Designing a minibinder against a Polaribacter PrcB C-terminal domain-containing protein

Target sequence: MKTIIIFIFSIALLGCPKNVEGSFTNISKGNLFGNGSEGFIKENIVISSKSEWLLFLTKVDATNKVSKKFKKSINFSKETIVVAVDKVRNTGGFSIEIIEVLIEKNRLLIKVKSTAPKTFDMVTMAVMQPYHIIKIKNTNKKIKFLEQ

Starting binder: NLNFPPKNGEKERIAFAGADGKELYPFSLNESQAKLLNLVKELAIEKGLSEEQIEKILVKAGERFSKGEVVKDNKEEAEKVLKEIEKELQ

This is the structural model for those sequences.
Amino acid sequence: MKTIIIFIFSIALLGCPKNVEGSFTNISKGNLFGNGSEGFIKENIVISSKSEWLLFLTKVDATNKVSKKFKKSINFSKETIVVAVDKVRNTGGFSIEIIEVLIEKNRLLIKVKSTAPKTFDMVTMAVMQPYHIIKIKNTNKKIKFLEQ
Amino acid sequence: NLNFPPKNGEKERIAFAGADGKELYPFSLNESQAKLLNLVKELAIEKGLSEEQIEKILVKAGERFSKGEVVKDNKEEAEKVLKEIEKELQ
């Protein structure tokens, strides 16, 4: 009885998850309205300096002042911005979201989920491009994106 | 589930996704017409109708609403319309 309990307890400890859930802060989630004239493709972007951030802001604001609604307090000595940009869509009802940040031994894994309209969803026939912008703590790990 | 309604009094191009998720059925609908169509959709789903039947009902309802003025956009009117269209499809 005693030896079996100790053995079971040791097995449970060895079964602990190797990954740690990382935190992230939402900056903005929404759509770029228009015909994709900002020039984004479907892409994930890591921004680790103020100069990169300002370049991104200029691009994202090319058609509209989208950045007016962003949280603006970014300290790049401690923080990194991550952007997920979906492809240009011909209707509403699509979204893209960074849903999880996982800290692994050799990498930071960022899970990105794209959502399409469900059967019988009613959508506006308008051209738009979904996006999600977050901030995370700086990391020395390689960042890898996993598309869901 | 409306991703955003039409502006008050104006018609917008609205579509619903068909049973296979790829076909779009577009209509030009104002706010009341879109609301009533969405209520008909919700009722048809709640009744457990097949996806094929729901699709046919929504096409007929969308065509009807886009051509006429919708005065009532409540659940009672949606129930009436659903029953009418179900009989038409028999």
């Amino acid at each position: 009885m005693k030896t079996i309990i100790i053995f079971i307890f040791s097995i449970a400890l060895l079964g602990c998850p190797k990954n740690v859930e990382g935190s992230f802060t939402n900056i903005s989630k929404g759509n770029l309205f228009g015909n994709g004239s900002e020039g984004f493709i479907k892409e994930n972007i890591v921004i680790s300096s103020k100069s990169e951030w300002l370049l991104f802001l200029t691009k994202v604001d090319a058609t509209n002042k989208v950045s007016k609604k962003f949280k603006k307090s970014i300290n790049f000595s401690k923080e990194t911005i991550v952007v997920a940009v979906d492809k240009v869509r011909n209707t509403g009802g699509f979204s893209i979201e960074i849903i999880e940040v996982l800290i692994e031994k050799n990498r930071l894994l960022i899970k990105v989920k794209s959502t399409a309209p469900k059967t019988f969803d009613m959508v506006t026939m308008a051209v738009m491009q979904p996006y999600h912008i977050i901030k995370i703590k700086n990391t020395n790990k390689k960042i890898k994106f996993l598309e869901q | 589930n409306l991703n955003f309604p039409p502006k008050n009094g104006e018609k917008e191009r609205i579509a619903f996704a068909g049973a296979d998720g790829k076909e779009l059925y577009p209509f030009s609908l104002n706010e009341s017409q879109a609301k009533l169509l969405n209520l008909v959709k919700e009722l048809a789903i709640e009744k457990g109708l097949s996806e094929e039947q729901i699709e046919k009902i929504l096409v007929k309802a969308g065509e009807r609403f886009s051509k006429g003025e919708v005065v009532k956009d409540n659940k009672e009117e949606a129930e009436k319309v659903l029953k009418e269209i179900e009989k038409e499809l028999q």

All structures here were modeled rather than measured, so every effect on binding is a prediction.

Trial 1. The starting binder served as the template, meaning the best design so far, and received Leu24Ala + Leu58Met. Leu24, in a loop, grazed target Thr91 and Met125, while Leu58, in helix 2, rested against target Phe120. The pair likely disfavored complex formation and was dropped. The variant could not be placed reliably on the target. A smaller loop residue or a more flexible partner for Phe120 could each have been responsible.

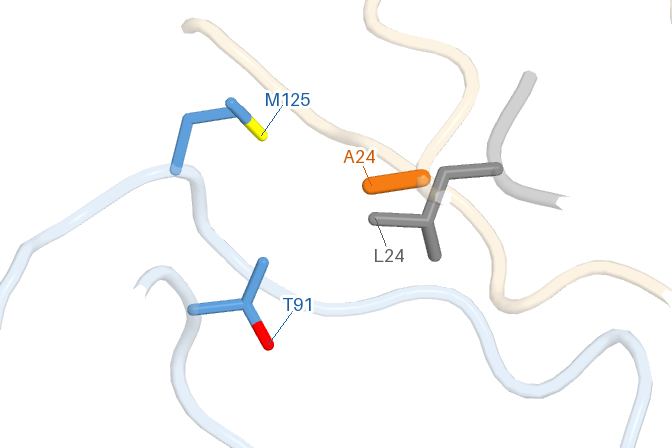
Leu24Ala near target Thr91 and Met125, with the old side chain gray, the new one orange and target residues blue. Here and below, any dashes link polar atoms that lie close in one sampled model; some don't hold up in repeat predictions, and the text doesn't count them.

Trial 2. In Leu29Arg + Glu51Arg, the strand 2 leucine had lightly touched target Met122, and the helix 2 glutamate had lain against target Phe120. The predicted binding verdict was that the design worsened, so the template stayed. No dependable pose emerged. Both swaps put positive charge near hydrophobic target side chains, a plausible source of trouble.

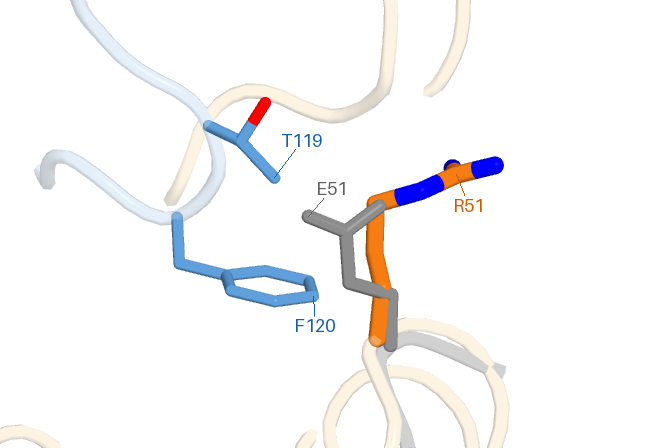
Glu51Arg near target Thr119 and Phe120, with the variant laid onto the template's pose.

Trial 3. Phe4Trp + Phe16Trp enlarged two aromatic residues. Loop residue Phe4 had contacted target Thr124, and Phe16, in strand 1, had met both Phe120 and Met122 of the target. With these swaps installed, the binder was expected to be inferior, and neither was kept. Its placement became uncertain, perhaps because at least one site lacked room for tryptophan's double ring.

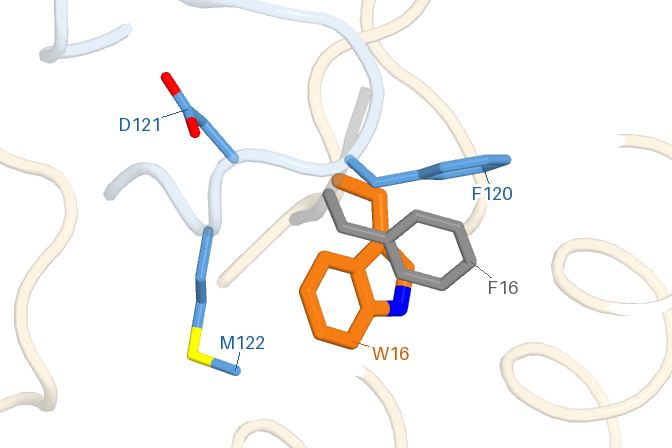
Phe16Trp beside target Phe120, Asp121 and Met122.

Trial 4. Ile14Leu + Pro26Ala changed a strand 1 residue lying on target Met122 and a loop proline with no consistent target contact. This variant was predicted to bind about as tightly as the template, which was retained. Leu14 reached target Thr124 as well as Met122, and Ala26 brushed target Met125. However, binder Ala17 lost its backbone hydrogen bond to target Asp121, and binder Asn38 left Met122. Gains and losses may have canceled.

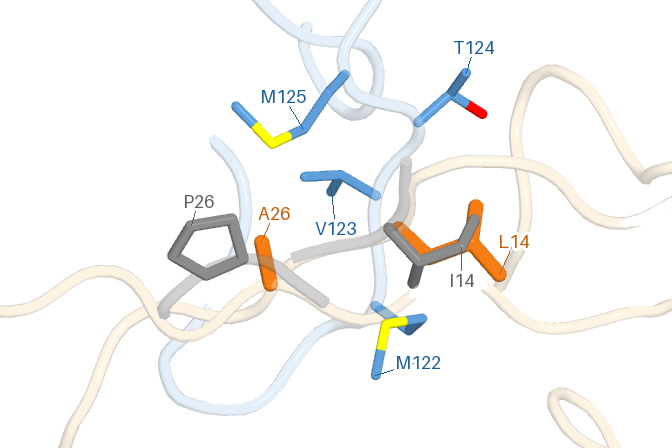
Ile14Leu and Pro26Ala along target Met122, Val123, Thr124 and Met125.

Trial 5. Glu12Val + Glu51Tyr replaced two acidic residues. Glu12, in strand 1, had no regular partner on the target, whereas Glu51 adjoined target Phe120. The swaps likely favored complex formation, and the variant became the template. Tyr51 covered target Thr119 and Phe120, binder Ile45 joined in against Phe120, and Val12 skimmed target Thr124. An aromatic ring plausibly suited Phe120 better than glutamate or arginine did, although valine's preference for strands may also have helped.

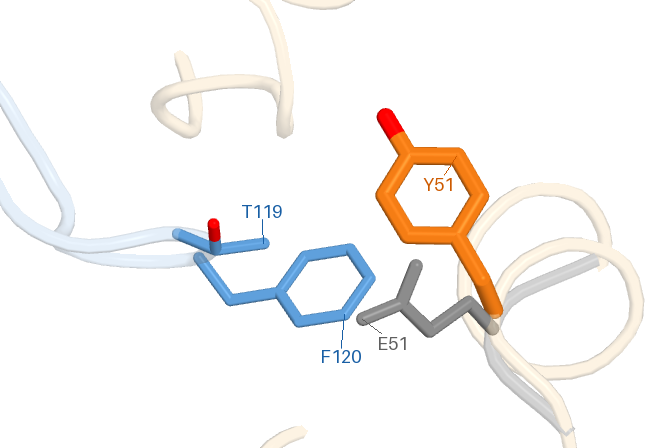
Glu51Tyr beside target Thr119 and Phe120, with the old binder laid onto the new pose.

Trial 6. Leu2Met + Ala19Lys altered two loop residues, of which Leu2 leaned on target Met122 and Ala19 just reached target Thr119. Predicted binding held steady, and the template was unchanged. Met2 touched Met122 only lightly, and Lys19 stayed in marginal contact with Thr119. These flexible side chains apparently found little new to hold.

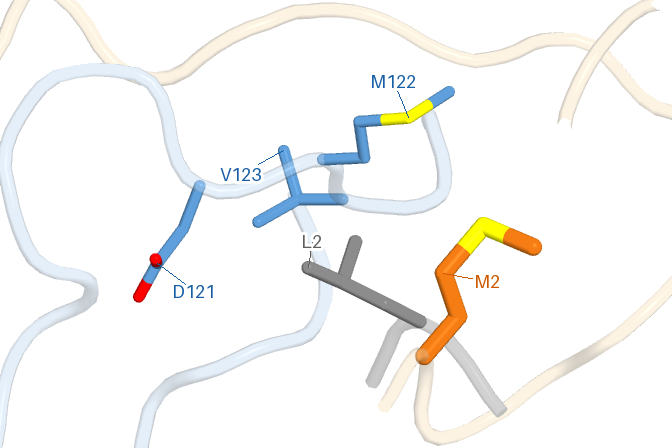
Leu2Met near target Asp121, Met122 and Val123.

Trial 7. Glu23Gln + Pro26Leu fell within one loop, where Glu23 lay against target Thr91 and Met125 and Pro26 now grazed Met125. With both installed, the binder was expected to be far inferior, and it was discarded. Leu26 made fuller contact with Met125, but Gln23 drifted off the target. Binder Phe4 lost target Thr124, and binder Ala17 lost both target Pro117 and its backbone hydrogen bond to target Asp121. The altered loop may have shifted the pose, gaining locally at a wider cost.

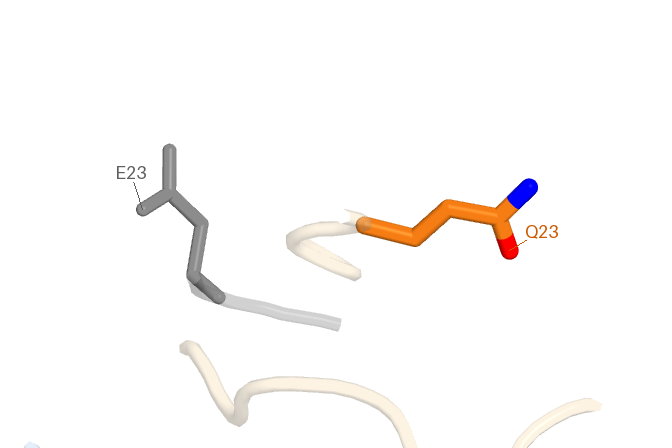
Glu23Gln, with the old binder laid onto the new pose and no target residue close enough to be drawn.

Trial 8. Leu2Val + Tyr25Pro changed the leucine on target Met122 and a loop tyrosine that made no lasting target contact. The variant was predicted to bind more tightly than the template and replaced it. Val2 settled against target Val123, and binder Ala17 gained contact with target Asp121, while Pro25 remained clear of the target. Meanwhile, binder Phe4, Glu23 and Ile45 lost their respective contacts with target Thr124, Met125 and Phe120. The contacts did not explain the gain, though proline may have stiffened the loop usefully.

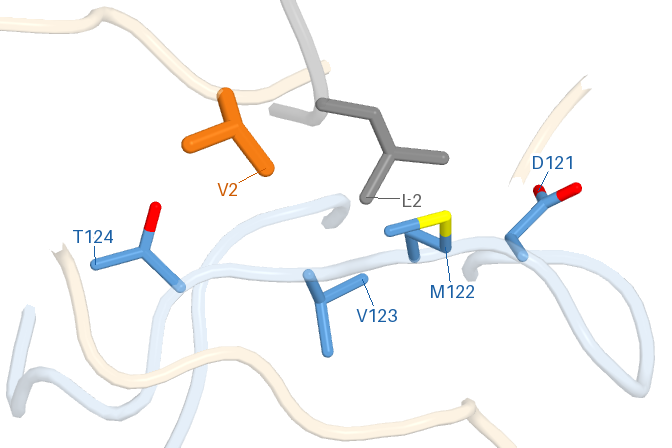
Leu2Val near target Asp121, Met122, Val123 and Thr124.

Trial 9. Asn38Trp + Lys41Phe changed helix 1. Asn38 had bordered target Met122, and Lys41 had lain along target Phe120 while forming a salt bridge with target Asp121. The pair likely disfavored complex formation strongly and was rejected. No trustworthy pose was found. Lysine offered both a hydrocarbon stem and a charged tip, and phenylalanine could not replace that charge. Tryptophan may also have crowded Met122.

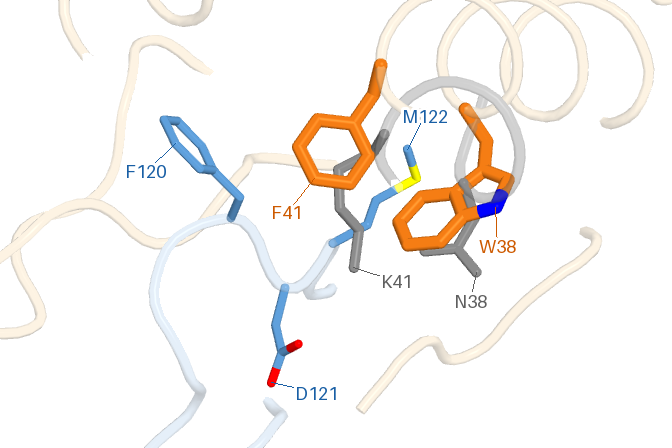
Lys41Phe and Asn38Trp near target Phe120, Asp121 and Met122.

Trial 10. Ala34Val + Leu37Phe also lay in helix 1, where Ala34 brushed target Met122 and Leu37 pressed against it. The predicted verdict was much worse binding, so the template stood. The variant had no well-defined position on the target. Both swaps added bulk around the same methionine, suggesting that space there was limited. Valine is also less suited to helices than alanine.

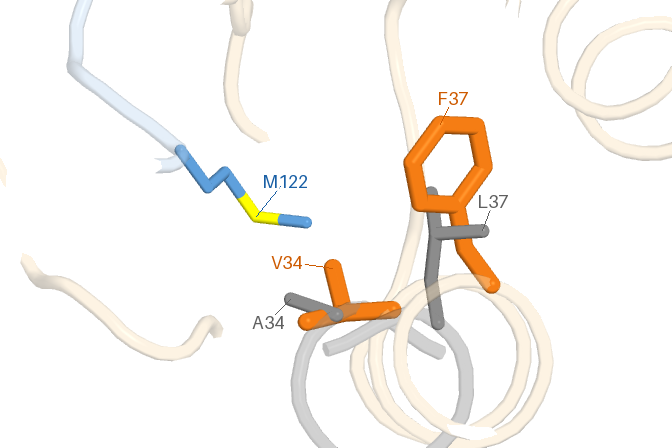
Leu37Phe and Ala34Val around target Met122.

Trial 11. Phe16Asn + Pro26His replaced the ring that contacted target Phe120 and Met122, along with the proline now resting on target Met125. The resulting binder was expected to be far inferior and was set aside. His26 kept the Met125 contact, but Asn16 only grazed target Thr119, and binder Ala17 no longer nestled against target Pro117 and Asp121. A small polar side chain probably could not fill phenylalanine's place. Still, both variants with a larger residue at position 26 fared very poorly, so histidine may have shared the blame.

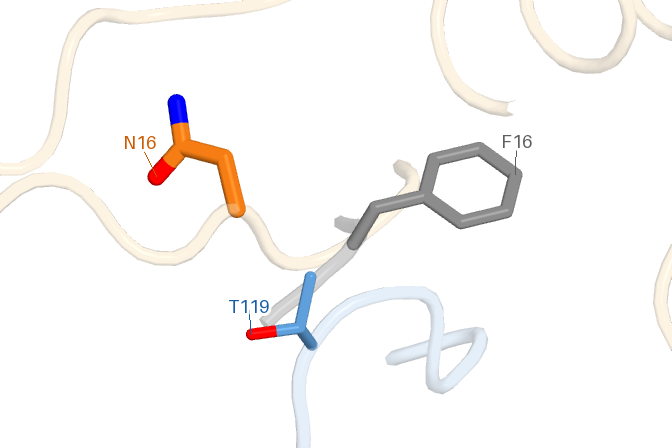
Phe16Asn near target Thr119, with the old binder laid onto the new pose.

Trial 12. In Val12Leu + Leu58Lys, the valine had only skimmed target Thr124, while the leucine had sat against target Phe120. This variant was predicted to bind far less tightly than the template and was not kept. Its pose could not be established. A charge in the hydrophobic patch around Phe120 seemed the likelier cause, although the swap at position 12 was not tested separately.

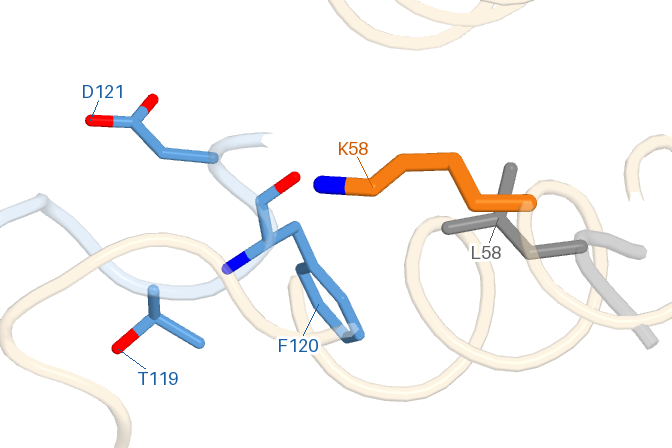
Leu58Lys near target Thr119, Phe120 and Asp121, with the variant laid onto the template's pose.

Trial 13. Glu55Thr + Leu58Arg changed two helix 2 neighbors of target Phe120, which Glu55 touched lightly and Leu58 more fully. The swaps likely disfavored complex formation and were dropped. Thr55 kept a light touch, but Arg58 lost the target. Binder Glu23 gained target Thr91 and Met125, while binder Ala17 sat less closely against target Asp121. Methionine, lysine and arginine at position 58 had now all appeared in poorer variants, suggesting that leucine's shape mattered as well as its hydrophobicity, though each came with a second swap.

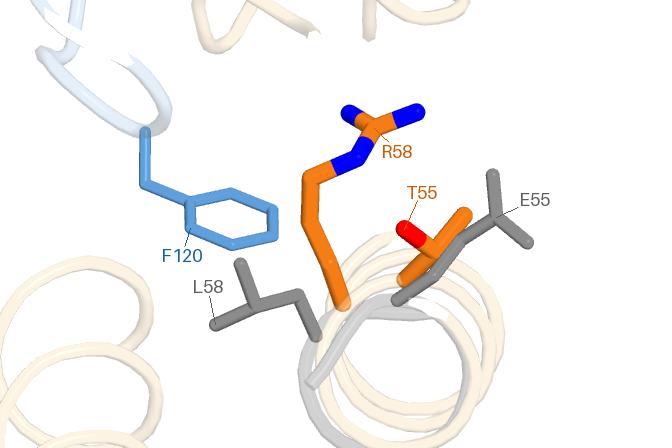
Glu55Thr and Leu58Arg near target Phe120.

Trial 14. Val2Phe + Val40Ile enlarged the valine on target Val123 and a helix 1 valine with no consistent target contact. Predicted binding worsened, and the template remained. Phe2 lay against target Met122 instead of Val123, and Ile40 stayed out of the interface. Position 2 may have preferred a compact side chain, since leucine and methionine had also sat by Met122, but an effect of Ile40 on the fold could not be excluded.

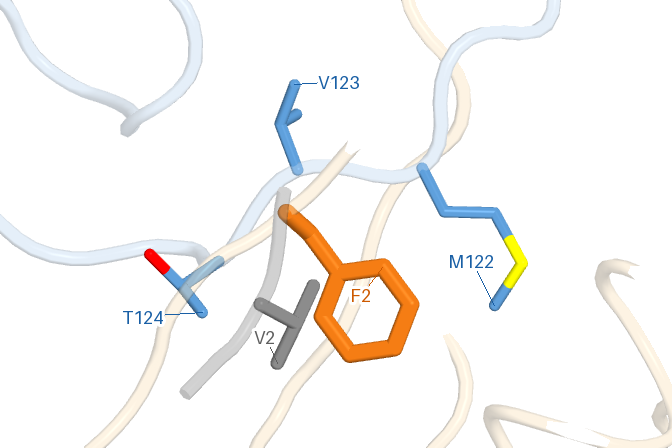
Val2Phe near target Met122, Val123 and Thr124.

Trial 15. Ala17Arg + Ala19Pro changed strand 1 and the loop after it. Ala17 had contacted target Pro117 and Asp121 and formed backbone hydrogen bonds with target Phe120 and Asp121, while Ala19 by now had no steady partner. With both installed, the binder was expected to be superior, and it became the template. Arg17 kept those backbone bonds, lay along Pro117 and added a hydrogen bond to its backbone. Pro19 fitted against target Thr119 and Phe120. Binder Glu23 regained target Thr91 and Met125 as binder Pro26 left Met125. Arginine's reach and proline's rigid ring could both have helped.

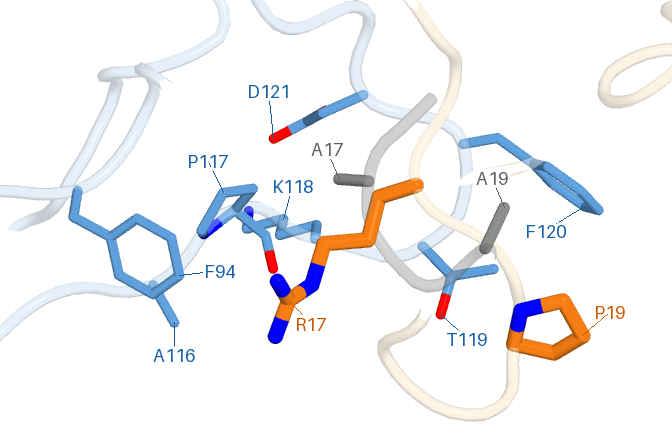
Ala17Arg and Ala19Pro beside target Phe94 and the stretch from Ala116 to Asp121, with the old binder laid onto the new pose.

Trial 16. Asn38Val + Ile45Val changed two helix 1 residues that contacted target Met122 and Phe120, respectively. The variant was predicted to bind about as tightly as the template, which was kept. Val38 held on to Met122, but the shorter Val45 no longer reached Phe120. Binder Val2 gained target Met122 and Val123, and binder Ala34 gained Met122, perhaps offsetting that loss. Position 38 seemed to accept a small side chain, whether polar or not.

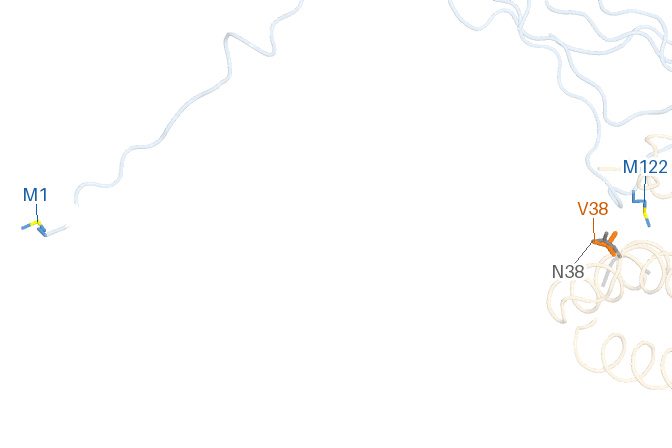
Asn38Val near target Met1 and Met122.

The best design overall came from trial 15 and carried Leu2Val + Glu12Val + Ala17Arg + Ala19Pro + Tyr25Pro + Glu51Tyr. It was predicted to bind far better than the starting binder, with a confidently modeled interface.

Final binder: NVNFPPKNGEKVRIAFRGPDGKELPPFSLNESQAKLLNLVKELAIEKGLSYEQIEKILVKAGERFSKGEVVKDNKEEAEKVLKEIEKELQ

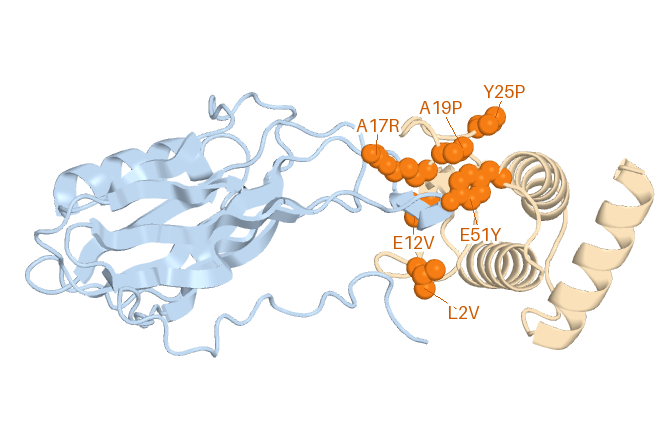
The whole final complex, with the target pale blue, the binder pale orange and side chains that differ from the start shown as orange spheres.

The predictions favored a binder that paired a strand with the target's Phe120 to Met125 segment. Binder Arg13, Ala15 and Arg17 supplied backbone hydrogen bonds to target Met125, Val123, Phe120 and Asp121. Arg17 also reached the backbone of target Pro117, while binder Phe4 covered target Thr124 and binder Glu23 met target Thr91 and Met125.

Two target side chains drew most of the packing. Phe120 was best served by rings and hydrocarbon surfaces, supplied by binder Phe16, Pro19, Ile45, Tyr51, Ile54 and Leu58, with Glu55 alongside and Lys41 adding a hydrogen bond to its backbone. Met122 was enclosed by binder Ile14, Phe16, Leu37 and a small residue at position 38.

Because every swap came paired, these preferences remained inferences. The predictions favored keeping Phe16, Glu23, Lys41 and Leu58 in the binder, with valine at position 2 and proline at 25. They argued against positive charge at binder positions 51 and 58, larger residues at 26, and extra bulk around target Met122.